Researcher: The target is integration host factor subunit beta, from Bacteroidales.

Target sequence: MTKKELVAKVAAACHGTEAHGITAGAVEDVITATLGVIKDVVYCGGEVTLRGFGTFGHKNRKAKTARNISTGEPVHVPARAVVSFKPSADFNVAQD

Starting minibinder: SSGAARIIAIFLRIRVRALRALRKVIRRLKKQIKEAKDKKERKRLKRRLKRAQALLKRNEARKEKVFGKAIKEFEDNAARNQ

This is the structural model for those sequences.
């Protein structure tokens, strides 16, 4: 599912019996701005917790050696911070 | 319209929490700069602080442009339904 498809589904959900409250364009702008500020916080080393959803933050990765896909030669990957997401307890995949 | 107002409020609440987190990062960086003993580390922290302050300013400006417009539409509609 793309961002445009998500925006379309959110906009459709807003048009229940009281349709006409908000445009798809406004929905897209609100979603984009919200995702943007979450990215900015994490970029700066902060953390965003959304109750019932999860926590966006970072995790430190150790240096390692990987392989270049094109040449097969070893490539040094330095220690770095990477984006991490920790789902809340109620954010699950359906089971049998 | 009621559903739209609720969705906007949810995203606004998320944004308020994220901005608070960004201000916390800025406070932490200022403290780290004040306590830094190494000149190279202090310079790196100052660059991070400048970037975090610029991002805070940008996100605060977006609040008025994006959420202010949406909130105004909701308030205008609510006033009509009195």
């Amino acid at each position: 599912m793309t961002k445009k498809e998500l925006v379309a589904k959110v906009a459709a959900a807003c048009h229940g019996t009281e349709a006409h409250g908000i445009t798809a364009g406004a929905v897209e702008d609100v979603i984009t701005a919200t995702l943007g500020v979450i990215k900015d916080v994490v970029y700066c080393g902060g953390e965003v917790t959304l109750r019932g959803f999860g926590t966006f933050g970072h995790k430190n990765r150790k240096a390692k050696t990987a392989r270049n896909i094109s040449t097969g030669e070893p490539v040094h990957v330095p220690a770095r911070a990477v984006v991490s997401f920790k789902p809340s307890a109620d954010f699950n995949v359906a089971q049998d | 319209s009621s559903g739209a107002a609720r969705i906007i409020a949810i995203f606004l609440r998320i944004r308020v929490r994220a901005l608070r987190a960004l201000r916390k990062v800025i406070r932490r960086l200022k403290k780290q700069i004040k306590e830094a003993k190494d000149k190279k580390e202090r310079k790196r922290l100052k660059r991070r602080l400048k970037r975090a302050q610029a991002l805070l300013k940008r996100n605060e400006a977006r609040k008025e442009k994006v959420f202010g417009k949406a909130i105004k539409e909701f308030e205008d509609n609510a006033a009509r339904n009195q």

Modeller: The structures and binding effects here are a prediction model's presumably reasonable guesses, not measurements.

Researcher: Binder R15, in helix 1, hydrogen-bonds to target A33's backbone, and V66, in helix 2, touches target D29 and V30. Is R15F with V66M likely to make the binder stickier?

Modeller: Yes, it is predicted to be far stickier and becomes the template for subsequent mutants. F15 lies across target A33, T34 and V37, M66 meets D29 and A33, and binder R62 gains contact with target A33 and a salt bridge to D40. The ring plausibly covers a nonpolar patch, though neither mutation is tested alone.

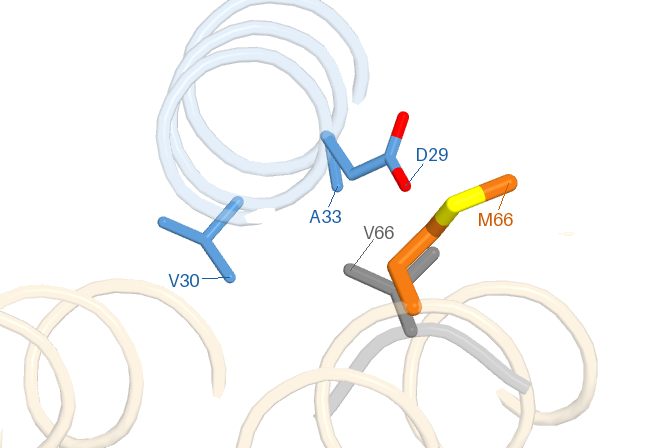
V66M beside target D29, V30 and A33, with the old side chain gray, the new one orange and target residues blue. Here and below, any dashes link polar atoms that lie close in one sampled model; the description keeps to bonds found in a majority of the models.

Researcher: In helix 1, L22 touches target V41 and C44, and V25 touches C44. Is L22W with V25F predicted to improve on the template?

Modeller: No, it is a large step backward. W22 meets target V37, D40 and V41, F25 reaches C44, G45 and G46, and binder R28 loses its hydrogen bond to target G45's backbone. The rings may be too bulky here.

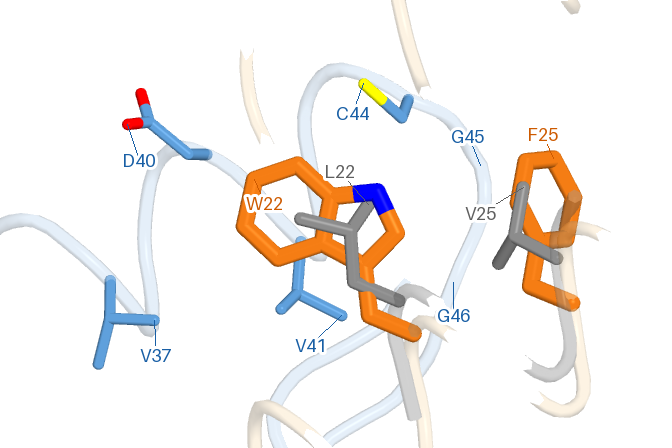
L22W and V25F with target V37, D40, V41 and C44 to G46.

Researcher: Helix 1's F11 rests against target V30, I31 and T34, and A18 against V37. Does F11Y with A18Y improve or worsen binding?

Modeller: It greatly worsens predicted binding. The binder cannot be placed reliably, so there are no contacts to interpret. A buried hydroxyl at 11 or crowding at 18 could be responsible.

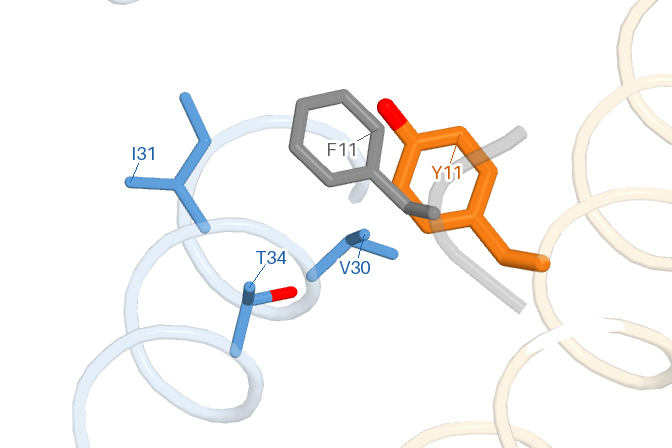
F11Y with target V30, I31 and T34.

Researcher: Does F11G with L55A enhance binding? It removes that same ring and shortens a helix 2 leucine touching target D40.

Modeller: No, modelled binding falls sharply. A55 still reaches target D40, but G11 has no stable partner, and binder A4, I14 and F67 lose contacts. Removing the ring probably leaves a hydrophobic cavity.

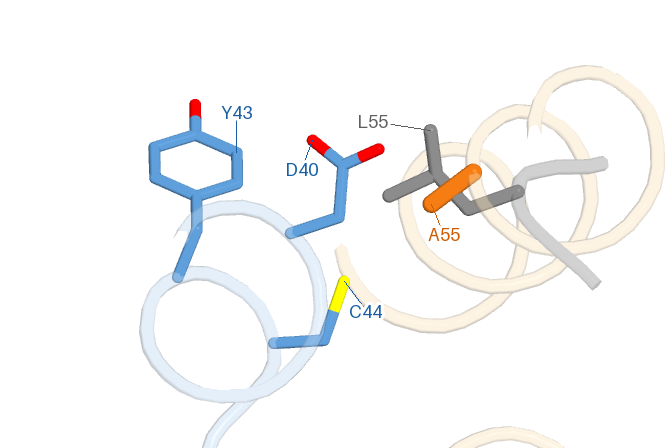
L55A with target D40, Y43 and C44.

Researcher: Binder F15 covers target A33, T34 and V37, while helix 2's R62 touches A33 and G36 and pairs with D40. Is F15Y with R62I likely to be stickier?

Modeller: No, predicted binding is about unchanged. Y15 keeps the same partners, while I62 only grazes target A33. The patch seems to accept either ring, and the salt bridge looks dispensable.

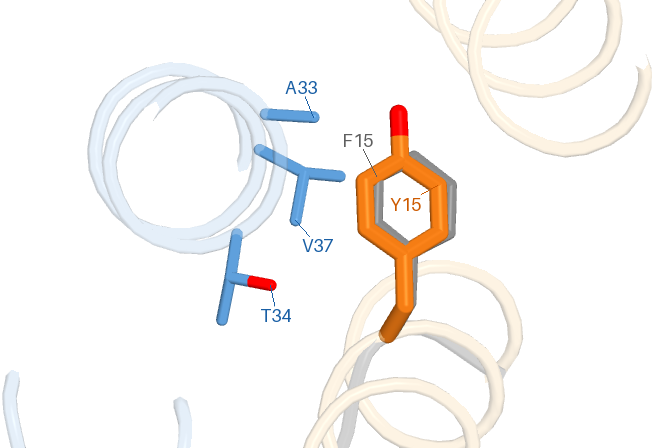
F15Y with target A33, T34 and V37.

Researcher: In helix 2, R51 leans on target Y43 and R58 forms a salt bridge with D40. Is R51K with R58P a predicted improvement?

Modeller: No, a step backward. K51 only brushes target Y43, and P58 makes no lasting contact. Proline lacks the backbone hydrogen-bond donor a helix needs, so it may distort helix 2.

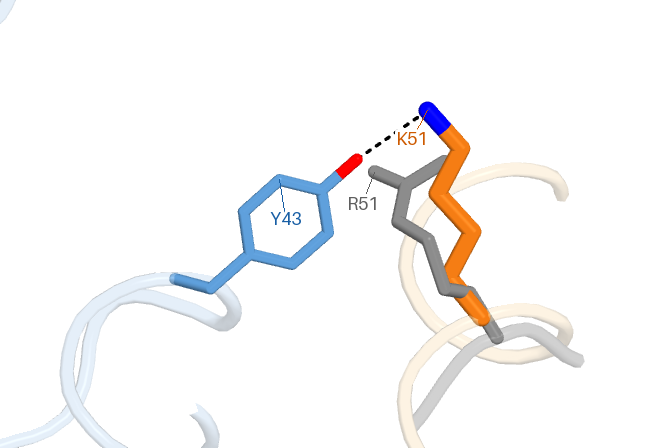
R51K with target Y43.

Researcher: G3, early in helix 1, grazes target C14, and binder M66 touches target D29 and A33. Does G3P with M66V improve or worsen binding?

Modeller: It improves predicted binding, and this mutant becomes the template. P3 settles against target C14, and the restored V66 meets D29, V30 and A33. Binder I7 gains target A13 and binder E73 hydrogen-bonds to target T23's backbone, though R58's salt bridge goes. Proline is better tolerated at a helix's start and may steady it, but either mutation could contribute.

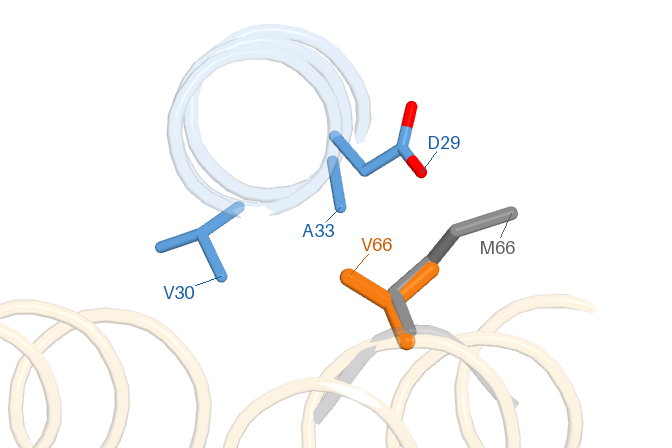
M66V with target D29, V30 and A33.

Researcher: In helix 1, I7 touches target V10, A13 and C14, while R17 skims target T49 and R51. Does I7V with R17V enhance binding?

Modeller: No, computed binding is essentially unaltered. V7 keeps target V10 and C14, and V17 skims T49. The lost contacts are probably peripheral.

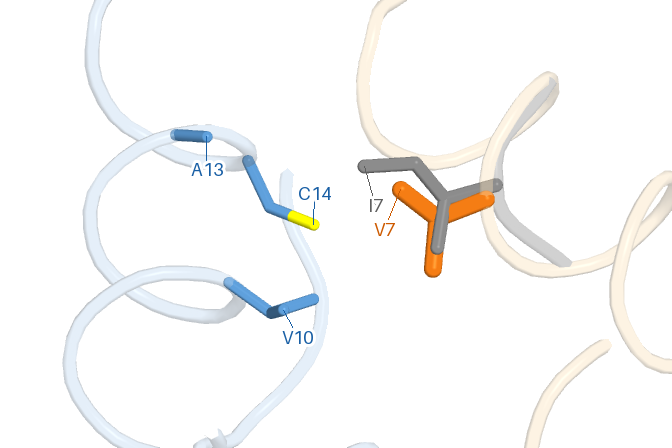
I7V with target V10, A13 and C14.

Researcher: Helix 1's A4 touches target C14, and F15 covers A33, T34 and V37. Is A4L with F15H likely to be stickier?

Modeller: No, it is predicted to be less sticky. L4 adds target I22, but H15 loses T34, and binder I7 loses target A13. Smaller, more polar histidine may cover the patch poorly, though L4 could share the blame.

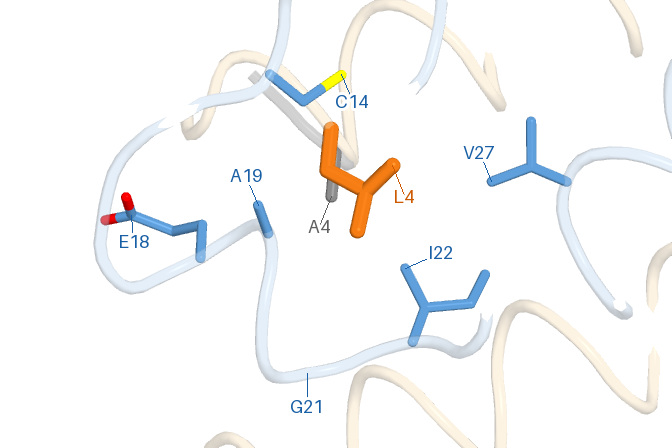
A4L with target C14, I22 and nearby residues.

Researcher: Helix 1's I14 contacts target T34 and L50, and L22 contacts V41 and C44. Is I14H with L22W predicted to beat the template?

Modeller: No, it falls far behind. H14 retains only target L50, while W22 spreads over V37, D40, V41 and C44, and binder L55 shifts from target D40 to Y43. Both W22 mutants fare badly, suggesting crowding, although neither isolates it and burying histidine may also cost.

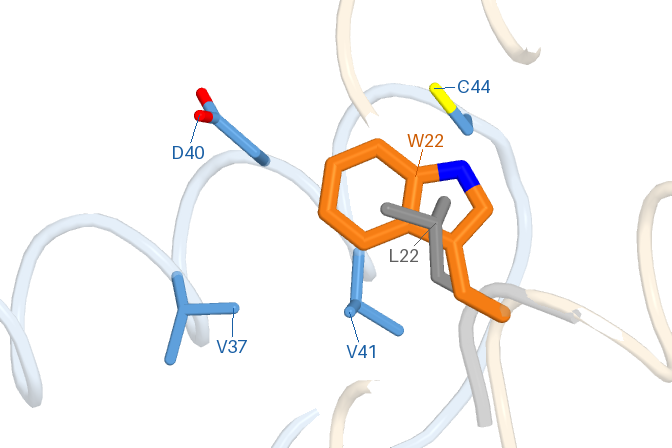
L22W with target V37, D40, V41 and C44.

Researcher: I10, in helix 1, has no consistent target partner. Does I10T improve or worsen binding?

Modeller: Neither; the prediction looks neutral. T10 also stays off the target, which probably explains the tolerance.

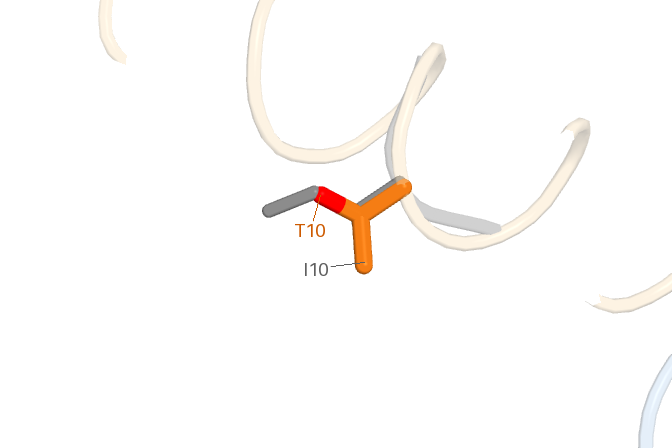
I10T, with no target residue close enough to draw.

Researcher: F74, in helix 2, rests on target H20. Does F74I enhance binding?

Modeller: Yes, it enhances predicted binding and joins the template. I74 meets target I22 instead, while binder I8 gains target V30 and binder E73 settles against target T23. The smaller, branched side chain may fit this target loop better.

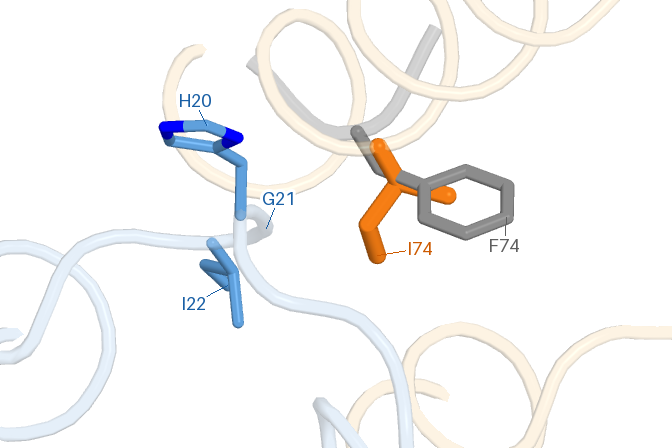
F74I with target H20, G21 and I22.

Researcher: Helix 1's R28 now just brushes target G45. Is R28E likely to make the binder stickier?

Modeller: No, expected binding is much the same. E28 has no persistent contact, so charge seems to matter little at this edge.

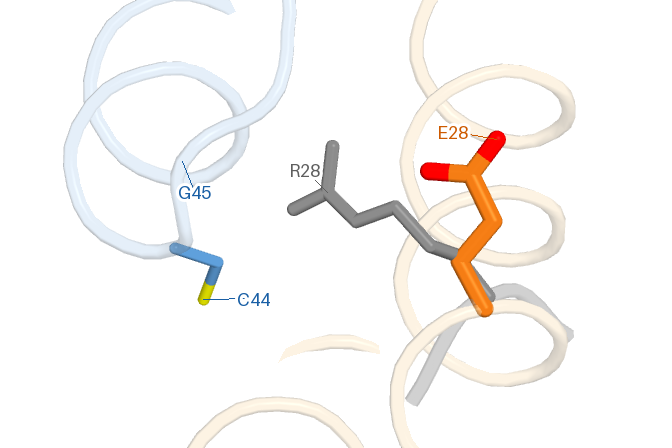
R28E with target C44 and G45.

Researcher: Binder R28 has that same glancing contact, and R62 touches target A33. Is R28K with R62K a predicted improvement?

Modeller: No, roughly equal. K28 finds no regular partner, and K62 keeps target A33. Lysine's hydrocarbon stem presumably substitutes for arginine's.

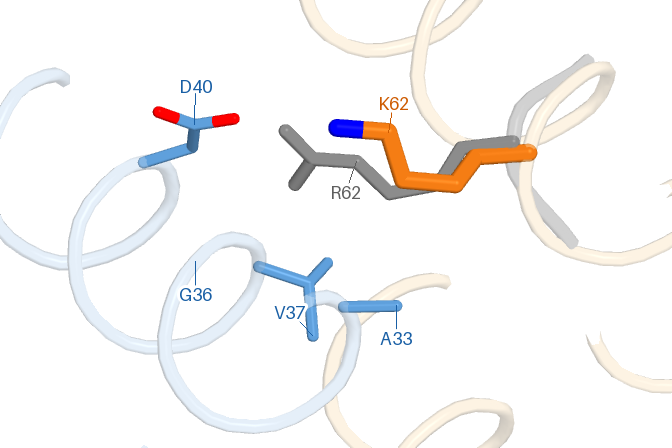
R62K with target A33, G36, V37 and D40.

Researcher: In helix 2, L55 touches target D40, while N59 touches V37 and hydrogen-bonds to D40. Does L55H with N59D help or hurt binding?

Modeller: Neither, by the prediction. H55 hydrogen-bonds to target D40 and reaches Y43 and C44, while D59 keeps V37 but puts a negative charge beside D40's. Gain and repulsion may cancel.

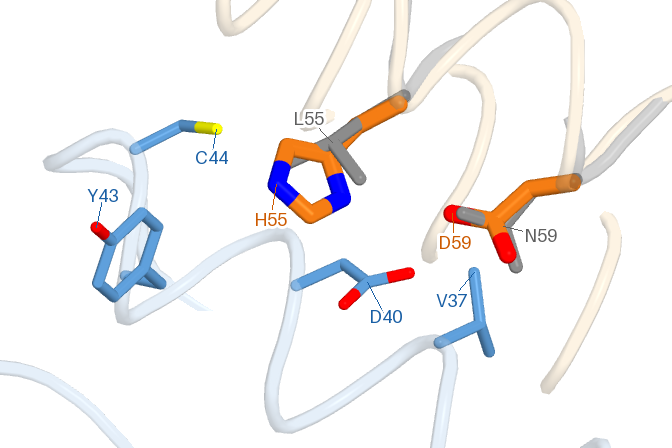
L55H and N59D with target V37, D40, Y43 and C44.

Researcher: Helix 2's A52 meets target C44, and R62 meets A33. Does A52W with R62T enhance binding?

Modeller: No, modelled binding hardly changes. Both keep their partners, target Y43 trades binder R51 for L55, and binder V66 loses target A33. Tryptophan's extra bulk apparently finds little more to cover.

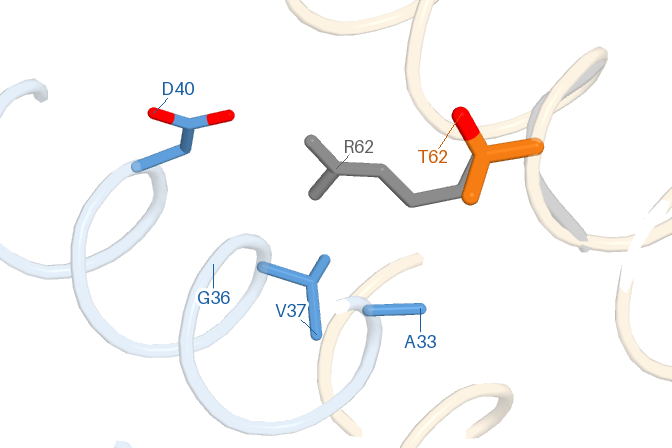
R62T with target A33, G36, V37 and D40.

Researcher: Binder R51 and R62 touch target Y43 and A33, respectively. Is R51K with R62K likely to be stickier?

Modeller: No, predicted binding stays about level, and both lysines preserve those contacts. This suggests that proline caused the earlier setback of R51K with R58P.

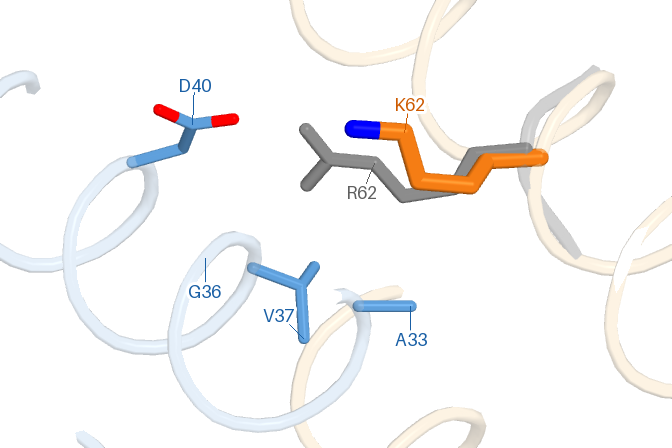
R62K with target A33, G36, V37 and D40.

Researcher: Binder L55 contacts target D40, and I74 contacts I22. Is L55S with I74L predicted to improve on the template?

Modeller: No, they are roughly equal. S55 only grazes target D40 and C44, and L74 grazes I22. Binder N77 and R80 reach target H20, and N81 hydrogen-bonds to target E18, perhaps compensating.

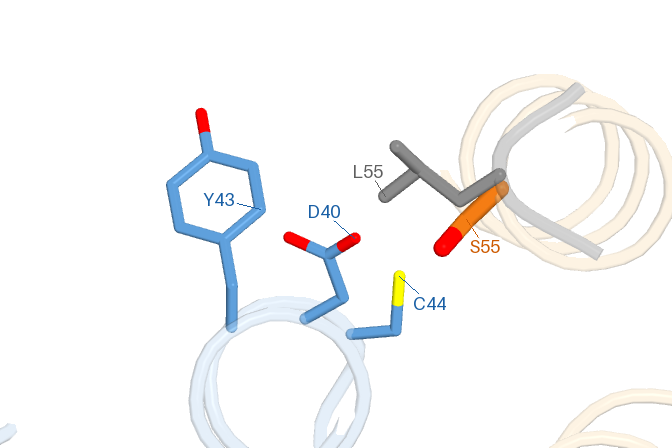
L55S with target D40, Y43 and C44.

Researcher: Which design ranks best overall?

Modeller: The template carrying G3P, R15F and F74I. It is predicted to bind far better than the start, with a confidently modelled interface.

Final sequence: SSPAARIIAIFLRIFVRALRALRKVIRRLKKQIKEAKDKKERKRLKRRLKRAQALLKRNEARKEKVFGKAIKEIEDNAARNQ

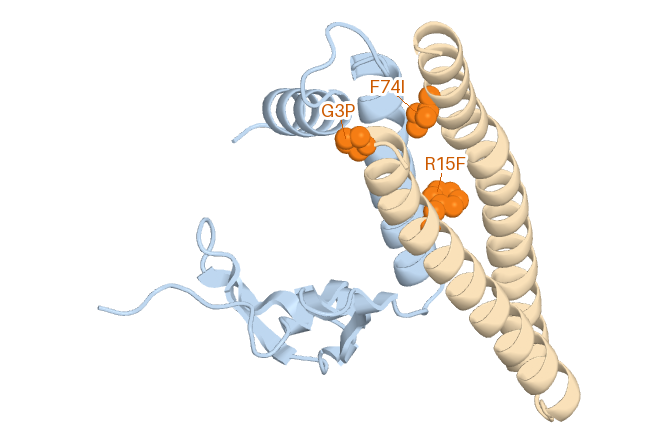
The final complex, with the target pale blue, the binder pale orange and side chains differing from the start as orange spheres.

Researcher: What does this target want from a binder?

Modeller: The predictions favor a closely fitted hydrophobic face on helix 1. That means phenylalanine at 11 against target V30, I31 and T34, isoleucine at 14 against T34 and L50, and phenylalanine or tyrosine at 15 over A33, T34 and V37. Small alanine at 18 faces target V37, and leucine at 22 fits V41 and C44.

Toward the binder's ends, they favor P3 against target C14, paired with V66 against target D29, V30 and A33, and an aliphatic residue at 74 beside target I22. Binder N59 and E73 supply hydrogen bonds to target D40 and T23, respectively, while positions 10, 28, 55 and 62 tolerate variety.

The predictions disfavor glycine at 11, tyrosines at 11 and 18 together, histidine at 14 or 15, large rings at 22 and 25, and proline within helix 2. These warnings all come from paired mutations, so blame on any single residue remains an inference.